Researcher: The target is the uncharacterized protein UNCMA_09870 from Methanocella arvoryzae.

Target sequence: MKEEEIIDAVYQAVVDHIYSVVPAKRIADLDISIGIEGRDLTIDITLVTDRTQEIDQKTIEEAIKVATEKADELMAKND

Starting antibody Fv: VH: QVQLVQSGAEVKKPGASVKVSCKAFGYSFRYNPIHWVRQAPGQGLEWVGWIKPKDGDTNYAQKFQGRVTMTRDTSISTAYMELSRLRSDDTAVYYCARAGPKGGKLTIWGQGTMVTVSS VL: DIQMTQSPSSVSASVGDRVTIACRASESIDDDLNWYQQRPGKAPQLLIYAADNLQSGVPSRFSGSGSGTDFTLTINSLQPEDFATYYCQQDYSEPWTFGGGTKLEIK

Co-folded model of the target and the binder:
């Protein structure tokens, strides 16, 4: 897979996870920035919902794990 | 800082076209639709349509179908709206606004671009 | 298309008053209703999303309520900076549509 295709696939996995935890209409702000440098994933997630900041932060942490696992899977397939 | 910065005011004659630009800063332009909303002087807000920067997919309000074209250049994080066959009732401030990946709540707005159509 | 009807079209009130603004949808939109504030000469700003959720940075004197077809925006203890026009907007079904606006004037 090309780098851009990996980034788009990781983005989609993160978005699908977040929507599985909170309905899209309850999200005040969502921004997901993804980059790949070599084999290193960089990801920055802004998530603000109608829930507490603590719950939103836990959701972000889980989404980062999803992103990392998806990126590792796709990069291993390119080997 | 997250912001949208629009091109400057335009004065056009009936029958001409106008192209307004909207440059995004501080967020992932690729994944967040840009909506266009206009406001005639002393009037309310009217939704024109949206564009998805990733693939260029668009959806236009029926009123503007056939006269509006929305495009983008992801390399410079810029969206464009072109309105053709202008008439005097197209005189308005045209805003771009960012929505989240889904839904139509408009969280970040550009400063607006005044388009004046007069003979 | 879903029509959004706001009332009143304008209201005059004093600092410290409680003001309510109504928005009615022509068909049920569940709670897919947003409120915007537009100060003179400025772009609109999102105040309330999903009928009753305050956007970040919005003072707690603002609140929203309703579902289905009938919605309200309430400003408790009106401040001078609340002088603006308020718009409701549905994002239930495209095309997104706005109410006609309610202009709030300070006496």
């Amino acid at each position: 897979m090309k780098e851009e295709e990996i980034i788009d696939a990781v983005y989609q996995a993160v978005v699908d996870h977040i929507y599985s935890v909170v309905p899209a209409k309850r999200i005040a702000d969502l921004d997901i920035s993804i980059g790949i440098e070599g084999r290193d994933l960089t990801i920055d997630i802004t998530l603000v919902t109608d829930r507490t900041q603590e719950i939103d932060q836990k959701t972000i942490e889980e989404a980062i794990k999803v992103a990392t696992e998806k990126a590792d899977e796709l990069m291993a397939k390119n080997d | 800082q997250v912001q949208l910065v629009q091109s400057g005011a335009e004065v056009k004659k009936p029958g001409a076209s106008v192209k307004v630009s909207c440059k995004a800063f501080g967020y992932s332009f690729r994944y967040n639709p840009i909506h266009w909303v206009r406001q005639a002087p002393g009037q309310g807000l009217e939704w024109v349509g949206w564009i998805k920067p990733k693939d260029g997919d668009t959806n236009y309000a029926q009123k503007f179908q056939g006269r509006v074209t929305m495009t983008r250049d992801t390399s410079i994080s810029t969206a464009y709206m072109e309105l053709s066959r202008l008439r005097s009732d197209d005189t308005a401030v045209y805003y771009c606004a960012r929505a989240g990946p889904k839904g139509g709540k408009l969280t970040i707005w550009g400063q607006g671009t005044m388009v004046t159509v007069s003979s | 298309d879903i029509q959004m009807t706001q009332s009143p079209s304008s209201v005059s009130a004093s600092v410290g008053d409680r003001v309510t603004i109504a928005c009615r949808a022509s068909e049920s939109i569940d709670d897919d209703l947003n409120w915007y504030q537009q100060r003179p000469g400025k772009a609109p700003q999102l105040l309330i999303y999903a009928a009753d959720n305050l956007q970040s940075g919005v003072p707690s004197r603002f609140s929203g309520s309703g579902s289905g077809t009938d919605f309200t925006l309430t400003i408790n203890s009106l401040q001078p900076e609340d002088f603006a026009t308020y718009y409701c907007q549905q994002d239930y079904s495209e095309p997104w549509t706005f109410g006609g606006g309610t202009k709030l004037e300070i006496k």

Modeller: All structures and outcomes here are computed predictions, with no experimental check.

Researcher: Numbering each chain sequentially, with H: for heavy and L: for light, what does H:Ser28Tyr in CDR-H1 do?

Modeller: It is expected to hurt badly, so the starting design remains the reference. The serine hydrogen bonds to target Asp31 through both backbone and side chain, and also to the backbone of target Ile32. A bulky ring may not fit so close to this strand, but the variant cannot be placed reliably on the target, so its contacts are unknown.

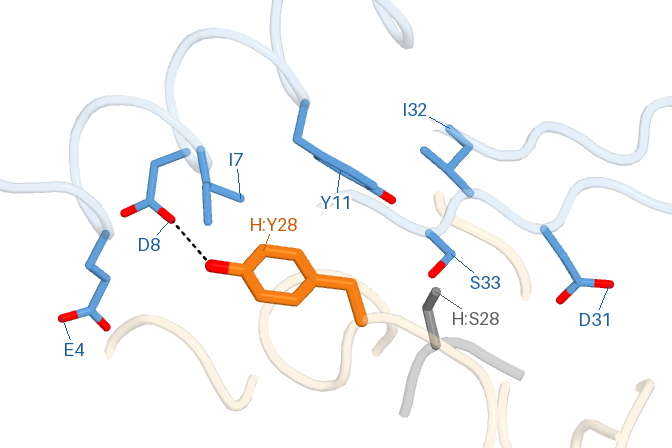
H:Ser28Tyr near target Asp31, Ile32 and Ser33, with the old side chain gray, the new one orange and target residues blue. Throughout, dashed lines are the polar contacts of just the one model drawn; some don't hold up in repeat predictions, and the text doesn't count them.

Researcher: What about L:Tyr49Leu, in the framework?

Modeller: This replacement is expected to help, and the variant becomes the reference. Tyrosine rests against target Arg26, Ile27 and Ala28, while leucine keeps only Arg26 and Ala28. CDR-H1 also adjusts: H:Ser28 trades its hydrogen bonds for contact with target Ser33, H:Tyr27 meets target Asp31, and H:Asn32 bonds to the backbone of target Leu30. The local contacts alone do not explain the gain.

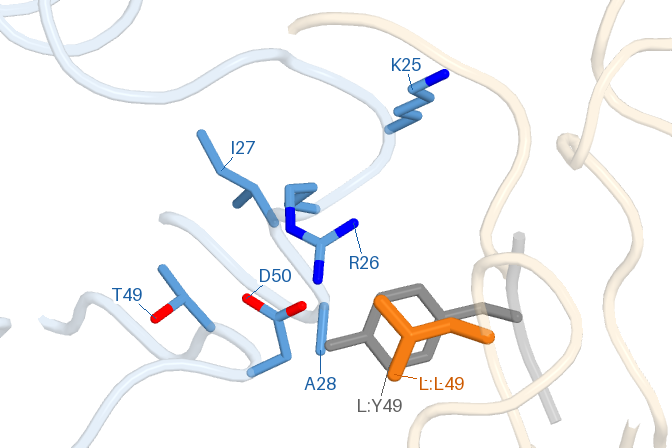
L:Tyr49Leu beside target Arg26, Ile27 and Ala28.

Researcher: And L:Leu49Trp at the same position?

Modeller: It is expected to help slightly, and tryptophan is carried forward. The indole covers target Arg26, Ile27 and Ala28 and extends to Thr49 and Asp50, while H:Ser28 recovers its hydrogen bonds. Wider coverage may supply the small gain. Since both a smaller and a larger residue improve on tyrosine, I infer that a mostly nonpolar side chain matters more here than size.

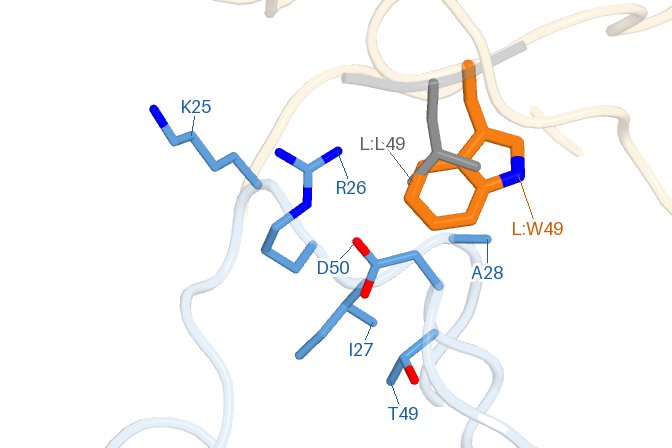
L:Leu49Trp with target Arg26, Ile27, Ala28, Thr49 and Asp50.

Researcher: How does H:Arg30Asn in CDR-H1 fare?

Modeller: It is expected to hurt, though with some doubt, and the reference stands. Arginine lies against target Glu4 and forms salt bridges with Glu4 and Asp8 on a helix. The shorter, neutral asparagine holds no lasting contact. H:Lys54 picks up a salt bridge to target Glu4, but that probably cannot replace a long cation spanning these acids.

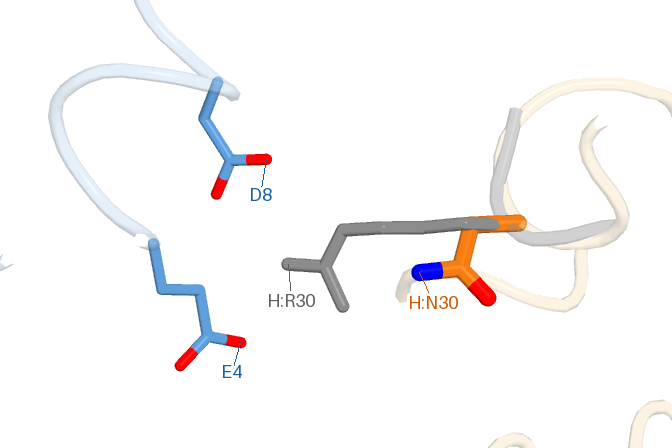
H:Arg30Asn with target Glu4 and Asp8.

Researcher: What happens with H:Ser28Leu?

Modeller: Leucine is expected to hurt greatly, so serine stays. The hydrogen bonds to target Asp31, Ile32 and Ser33 give way to simple packing against Ser33, and H:Arg30, H:Lys54 and H:Lys102 each lose some packing too. The L:Tyr49Leu variant improves despite losing the serine's hydrogen bonds, so added bulk seems the likelier problem.

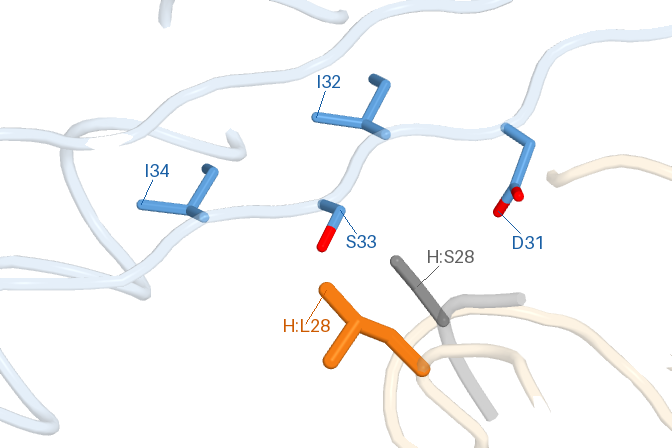
H:Ser28Leu alongside target Asp31, Ile32, Ser33 and Ile34.

Researcher: What does H:Lys105Arg do in CDR-H3?

Modeller: It is expected to make little difference and is not kept. Lysine only grazes target Ala24, Lys25, Ile27 and Ala28, whereas arginine donates hydrogen bonds to the backbone of Lys25 and Ile27. However, target Lys25 loses its salt bridge with L:Asp30 and its packing with L:Asp32, so the changes may cancel.

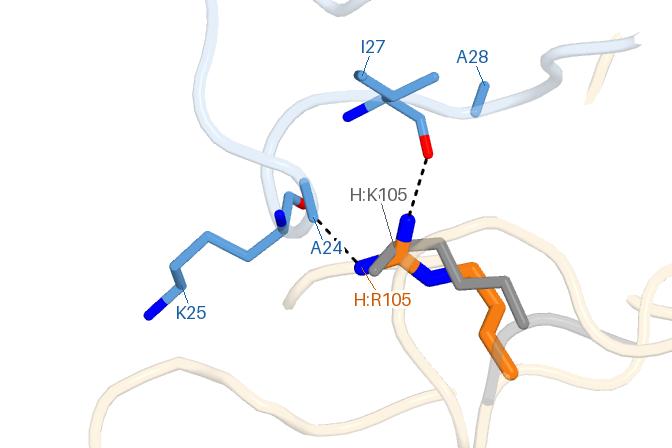
H:Lys105Arg near target Ala24, Lys25, Ile27 and Ala28.

Researcher: And H:Tyr31Ile/L:Asp31Ala, in CDR-H1 and CDR-L1?

Modeller: Together they are expected to hurt severely, and neither is retained. H:Tyr31 hydrogen bonds to target Asp8 and leans on target Tyr11, while isoleucine merely brushes target Val15, Leu30 and Ile32. Alanine removes the salt bridge from L:Asp31 to target Arg26 and makes no stable contact. The binder shifts, and H:Arg30 lets go of target Glu4. Losing a ring and hydroxyl suited to the helix is a plausible cause, but this variant cannot separate the replacements.

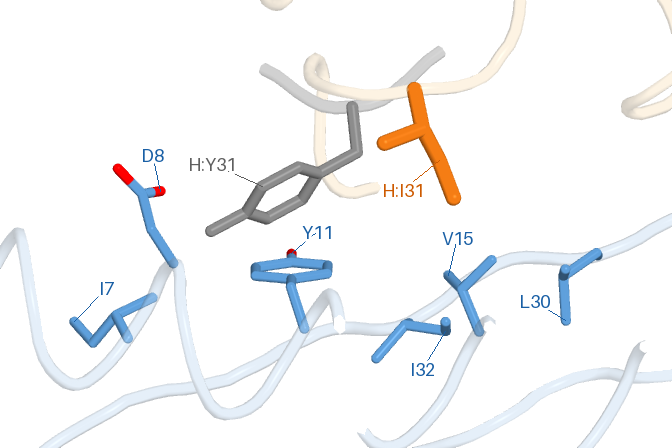
H:Tyr31Ile among target Asp8, Tyr11, Val15, Leu30 and Ile32.

Researcher: How about H:Pro101Tyr in CDR-H3?

Modeller: No real change is expected, and proline stays. Proline contacts target Leu30, and tyrosine adds Ala24 and Ile27, while H:Gly100 gains a backbone hydrogen bond with target Leu30. Meanwhile H:Ser28 loses hydrogen bonds and H:Lys54 leaves target Asp8. There seems to be room for a ring, without a net benefit.

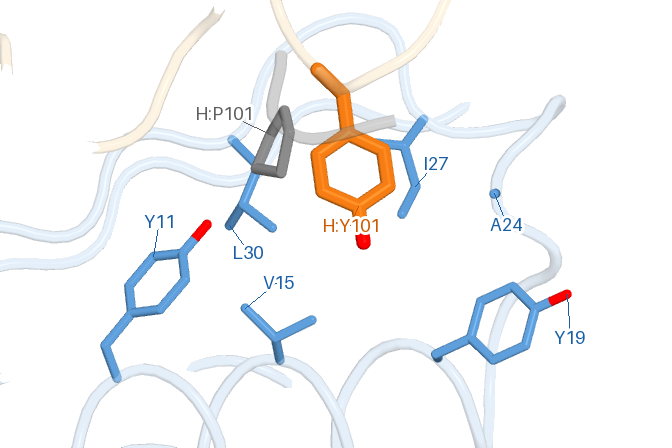
H:Pro101Tyr with target Ala24, Ile27 and Leu30.

Researcher: What comes of L:Asp31Trp?

Modeller: It is expected neither to help nor to hurt, leaving the reference as it is. The salt bridge to target Arg26 disappears, and tryptophan only skims target Lys25 and Arg26. Neighbouring L:Asp32 gains a salt bridge to Lys25, perhaps compensating. The acid at L:31 thus looks dispensable, which points tentatively to H:Tyr31Ile as the costly part of the earlier pair.

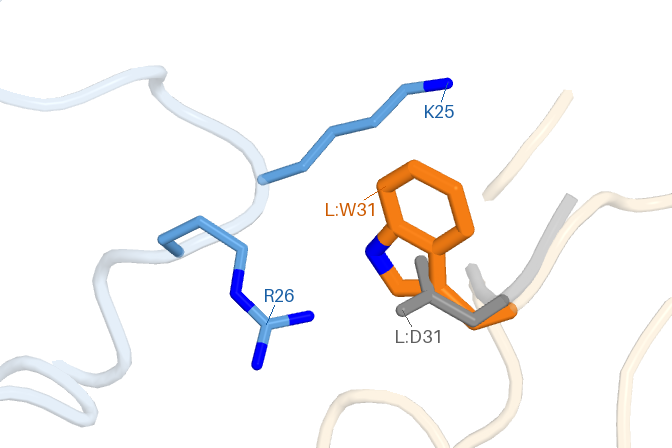
L:Asp31Trp next to target Lys25 and Arg26.

Researcher: What is the effect of H:Asn32Tyr in CDR-H1?

Modeller: That is expected to hurt, so asparagine remains. It has only light contact with target Leu30 and Asp31, whereas tyrosine presses against Asp31 and bonds to the backbone of target Ile32. H:Ser28 loses its hydrogen bonds to those same residues. Although new salt bridges form elsewhere, the ring may disturb how the loop sits on the strand.

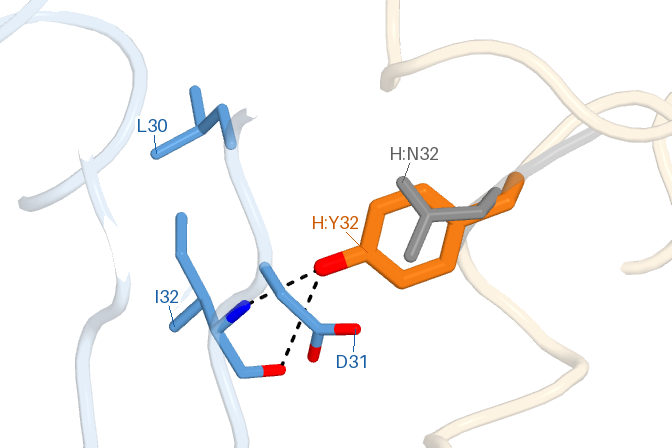
H:Asn32Tyr beside target Leu30, Asp31 and Ile32.

Researcher: And L:Asp32Trp in CDR-L1?

Modeller: This variant is also expected to hurt and is set aside. Aspartate sits against target Lys25, and tryptophan touches both Lys25 and Ala24. The extra surface comes at the price of a negative charge beside a lysine, which may explain the decline, even though that pair forms no steady salt bridge in the reference.

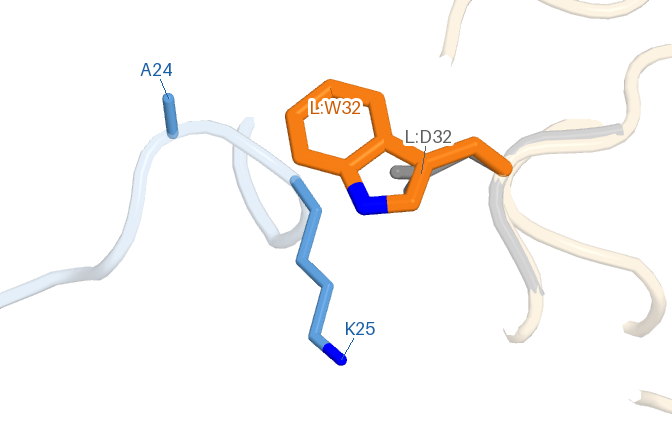
L:Asp32Trp with target Ala24 and Lys25.

Researcher: What about H:Lys102Arg/L:Gln55Ala, in CDR-H3 and CDR-L2?

Modeller: The pair is expected to help, and both enter the reference. Like lysine, arginine packs against target Tyr19 and Ala24 and bonds through its backbone to Tyr19. Alanine gives up glutamine's faint contact with target Ala28. Elsewhere, H:Thr107 now meets target Asp29, and H:Ser28 exchanges its side-chain hydrogen bonds for contact with target Ser33. The flat guanidinium may suit the tyrosine ring, or alanine may free space for CDR-H3, but neither replacement can be credited alone.

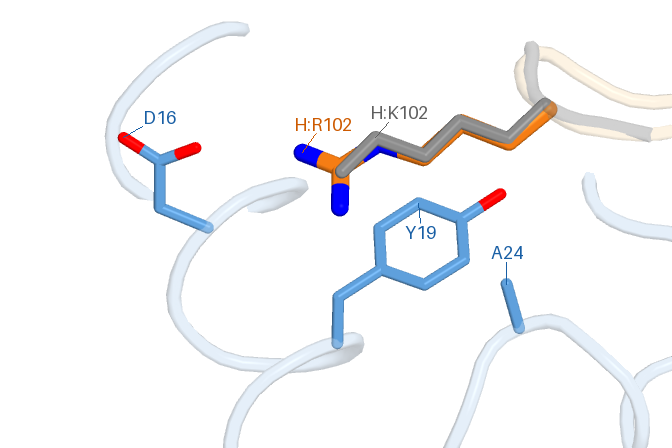
H:Lys102Arg near target Asp16, Tyr19 and Ala24.

Researcher: How does H:Thr107Tyr/L:Asp31Glu compare?

Modeller: It is expected to leave things about level and is not adopted. In CDR-H3, tyrosine contacts target Asp29 just as threonine does. In CDR-L1, glutamate moves the salt bridge from target Arg26 to Lys25. With some packing gained and some lost elsewhere, this looks like an exchange of similar interactions.

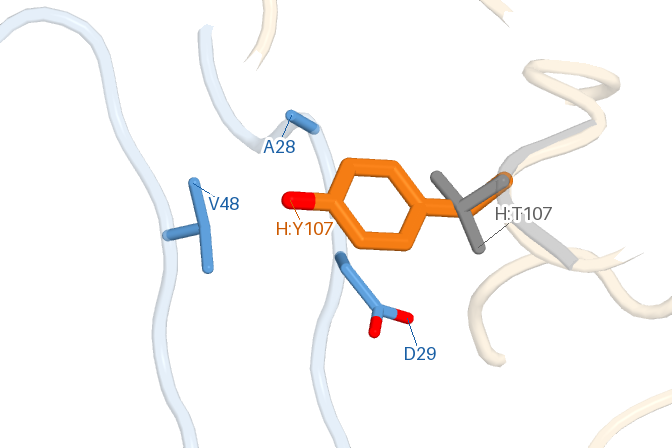
H:Thr107Tyr with target Ala28, Asp29 and Val48.

Researcher: And H:Ser28Trp/H:Lys105Gln?

Modeller: These are expected to hurt a great deal, so the reference holds. Tryptophan hydrogen bonds to target Ser33 and lies against Ser33 and Ile34, but serine's backbone bond to target Asp31 is gone, and H:Thr107 leaves target Asp29. Glutamine keeps lysine's glancing contacts with target Lys25, Ile27 and Ala28. The other large residues at H:28 make tryptophan the likelier cause, though the lost charge at H:105 could contribute.

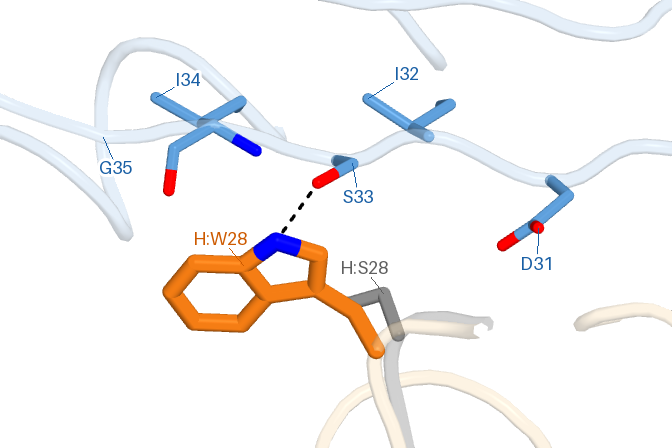
H:Ser28Trp alongside target Asp31, Ile32, Ser33 and Ile34.

Researcher: Which design is best overall?

Modeller: The one carrying H:Lys102Arg/L:Tyr49Trp/L:Gln55Ala. It is predicted to be far better than the start, and its interface is modelled with confidence.

Final design: VH: QVQLVQSGAEVKKPGASVKVSCKAFGYSFRYNPIHWVRQAPGQGLEWVGWIKPKDGDTNYAQKFQGRVTMTRDTSISTAYMELSRLRSDDTAVYYCARAGPRGGKLTIWGQGTMVTVSS VL: DIQMTQSPSSVSASVGDRVTIACRASESIDDDLNWYQQRPGKAPQLLIWAADNLASGVPSRFSGSGSGTDFTLTINSLQPEDFATYYCQQDYSEPWTFGGGTKLEIK

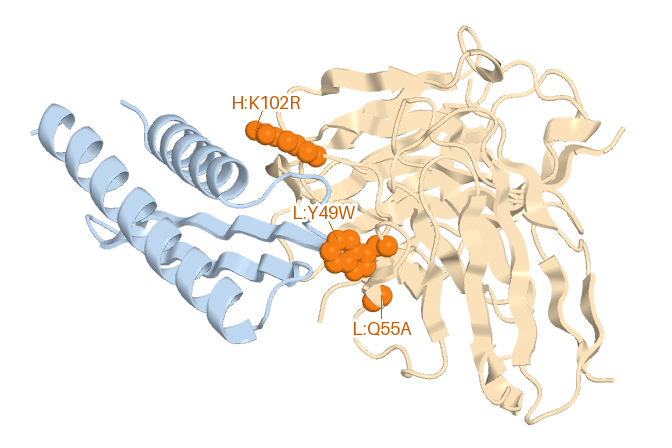
The whole final complex, with the target pale blue, the binder pale orange and the side chains changed by H:Lys102Arg/L:Tyr49Trp/L:Gln55Ala as orange spheres.

Researcher: What does this target want from a binder?

Modeller: The predictions favor small polar residues, H:Ser28 and H:Asn32, along the target strand from Leu30 to Ser33. On the helix, they probably favor a long cation at H:30 for target Glu4 and Asp8, and tyrosine at H:31 for target Asp8 and Tyr11. In CDR-H3, H:Arg98 pairs with target Asp29, though no variant tests it, and H:Arg102 against target Tyr19 is favored in combination with L:Ala55.

On the light chain, they favor a hydrophobic side chain at L:49 over target Arg26 to Ala28, with tryptophan slightly ahead of leucine. Acids in CDR-L1 face target Lys25 and Arg26, where L:31 tolerates change but L:32 does better as aspartate than as tryptophan. The predictions argue against tyrosine at H:32 and, above all, against bulk at H:28, even when the larger side chain makes new contacts.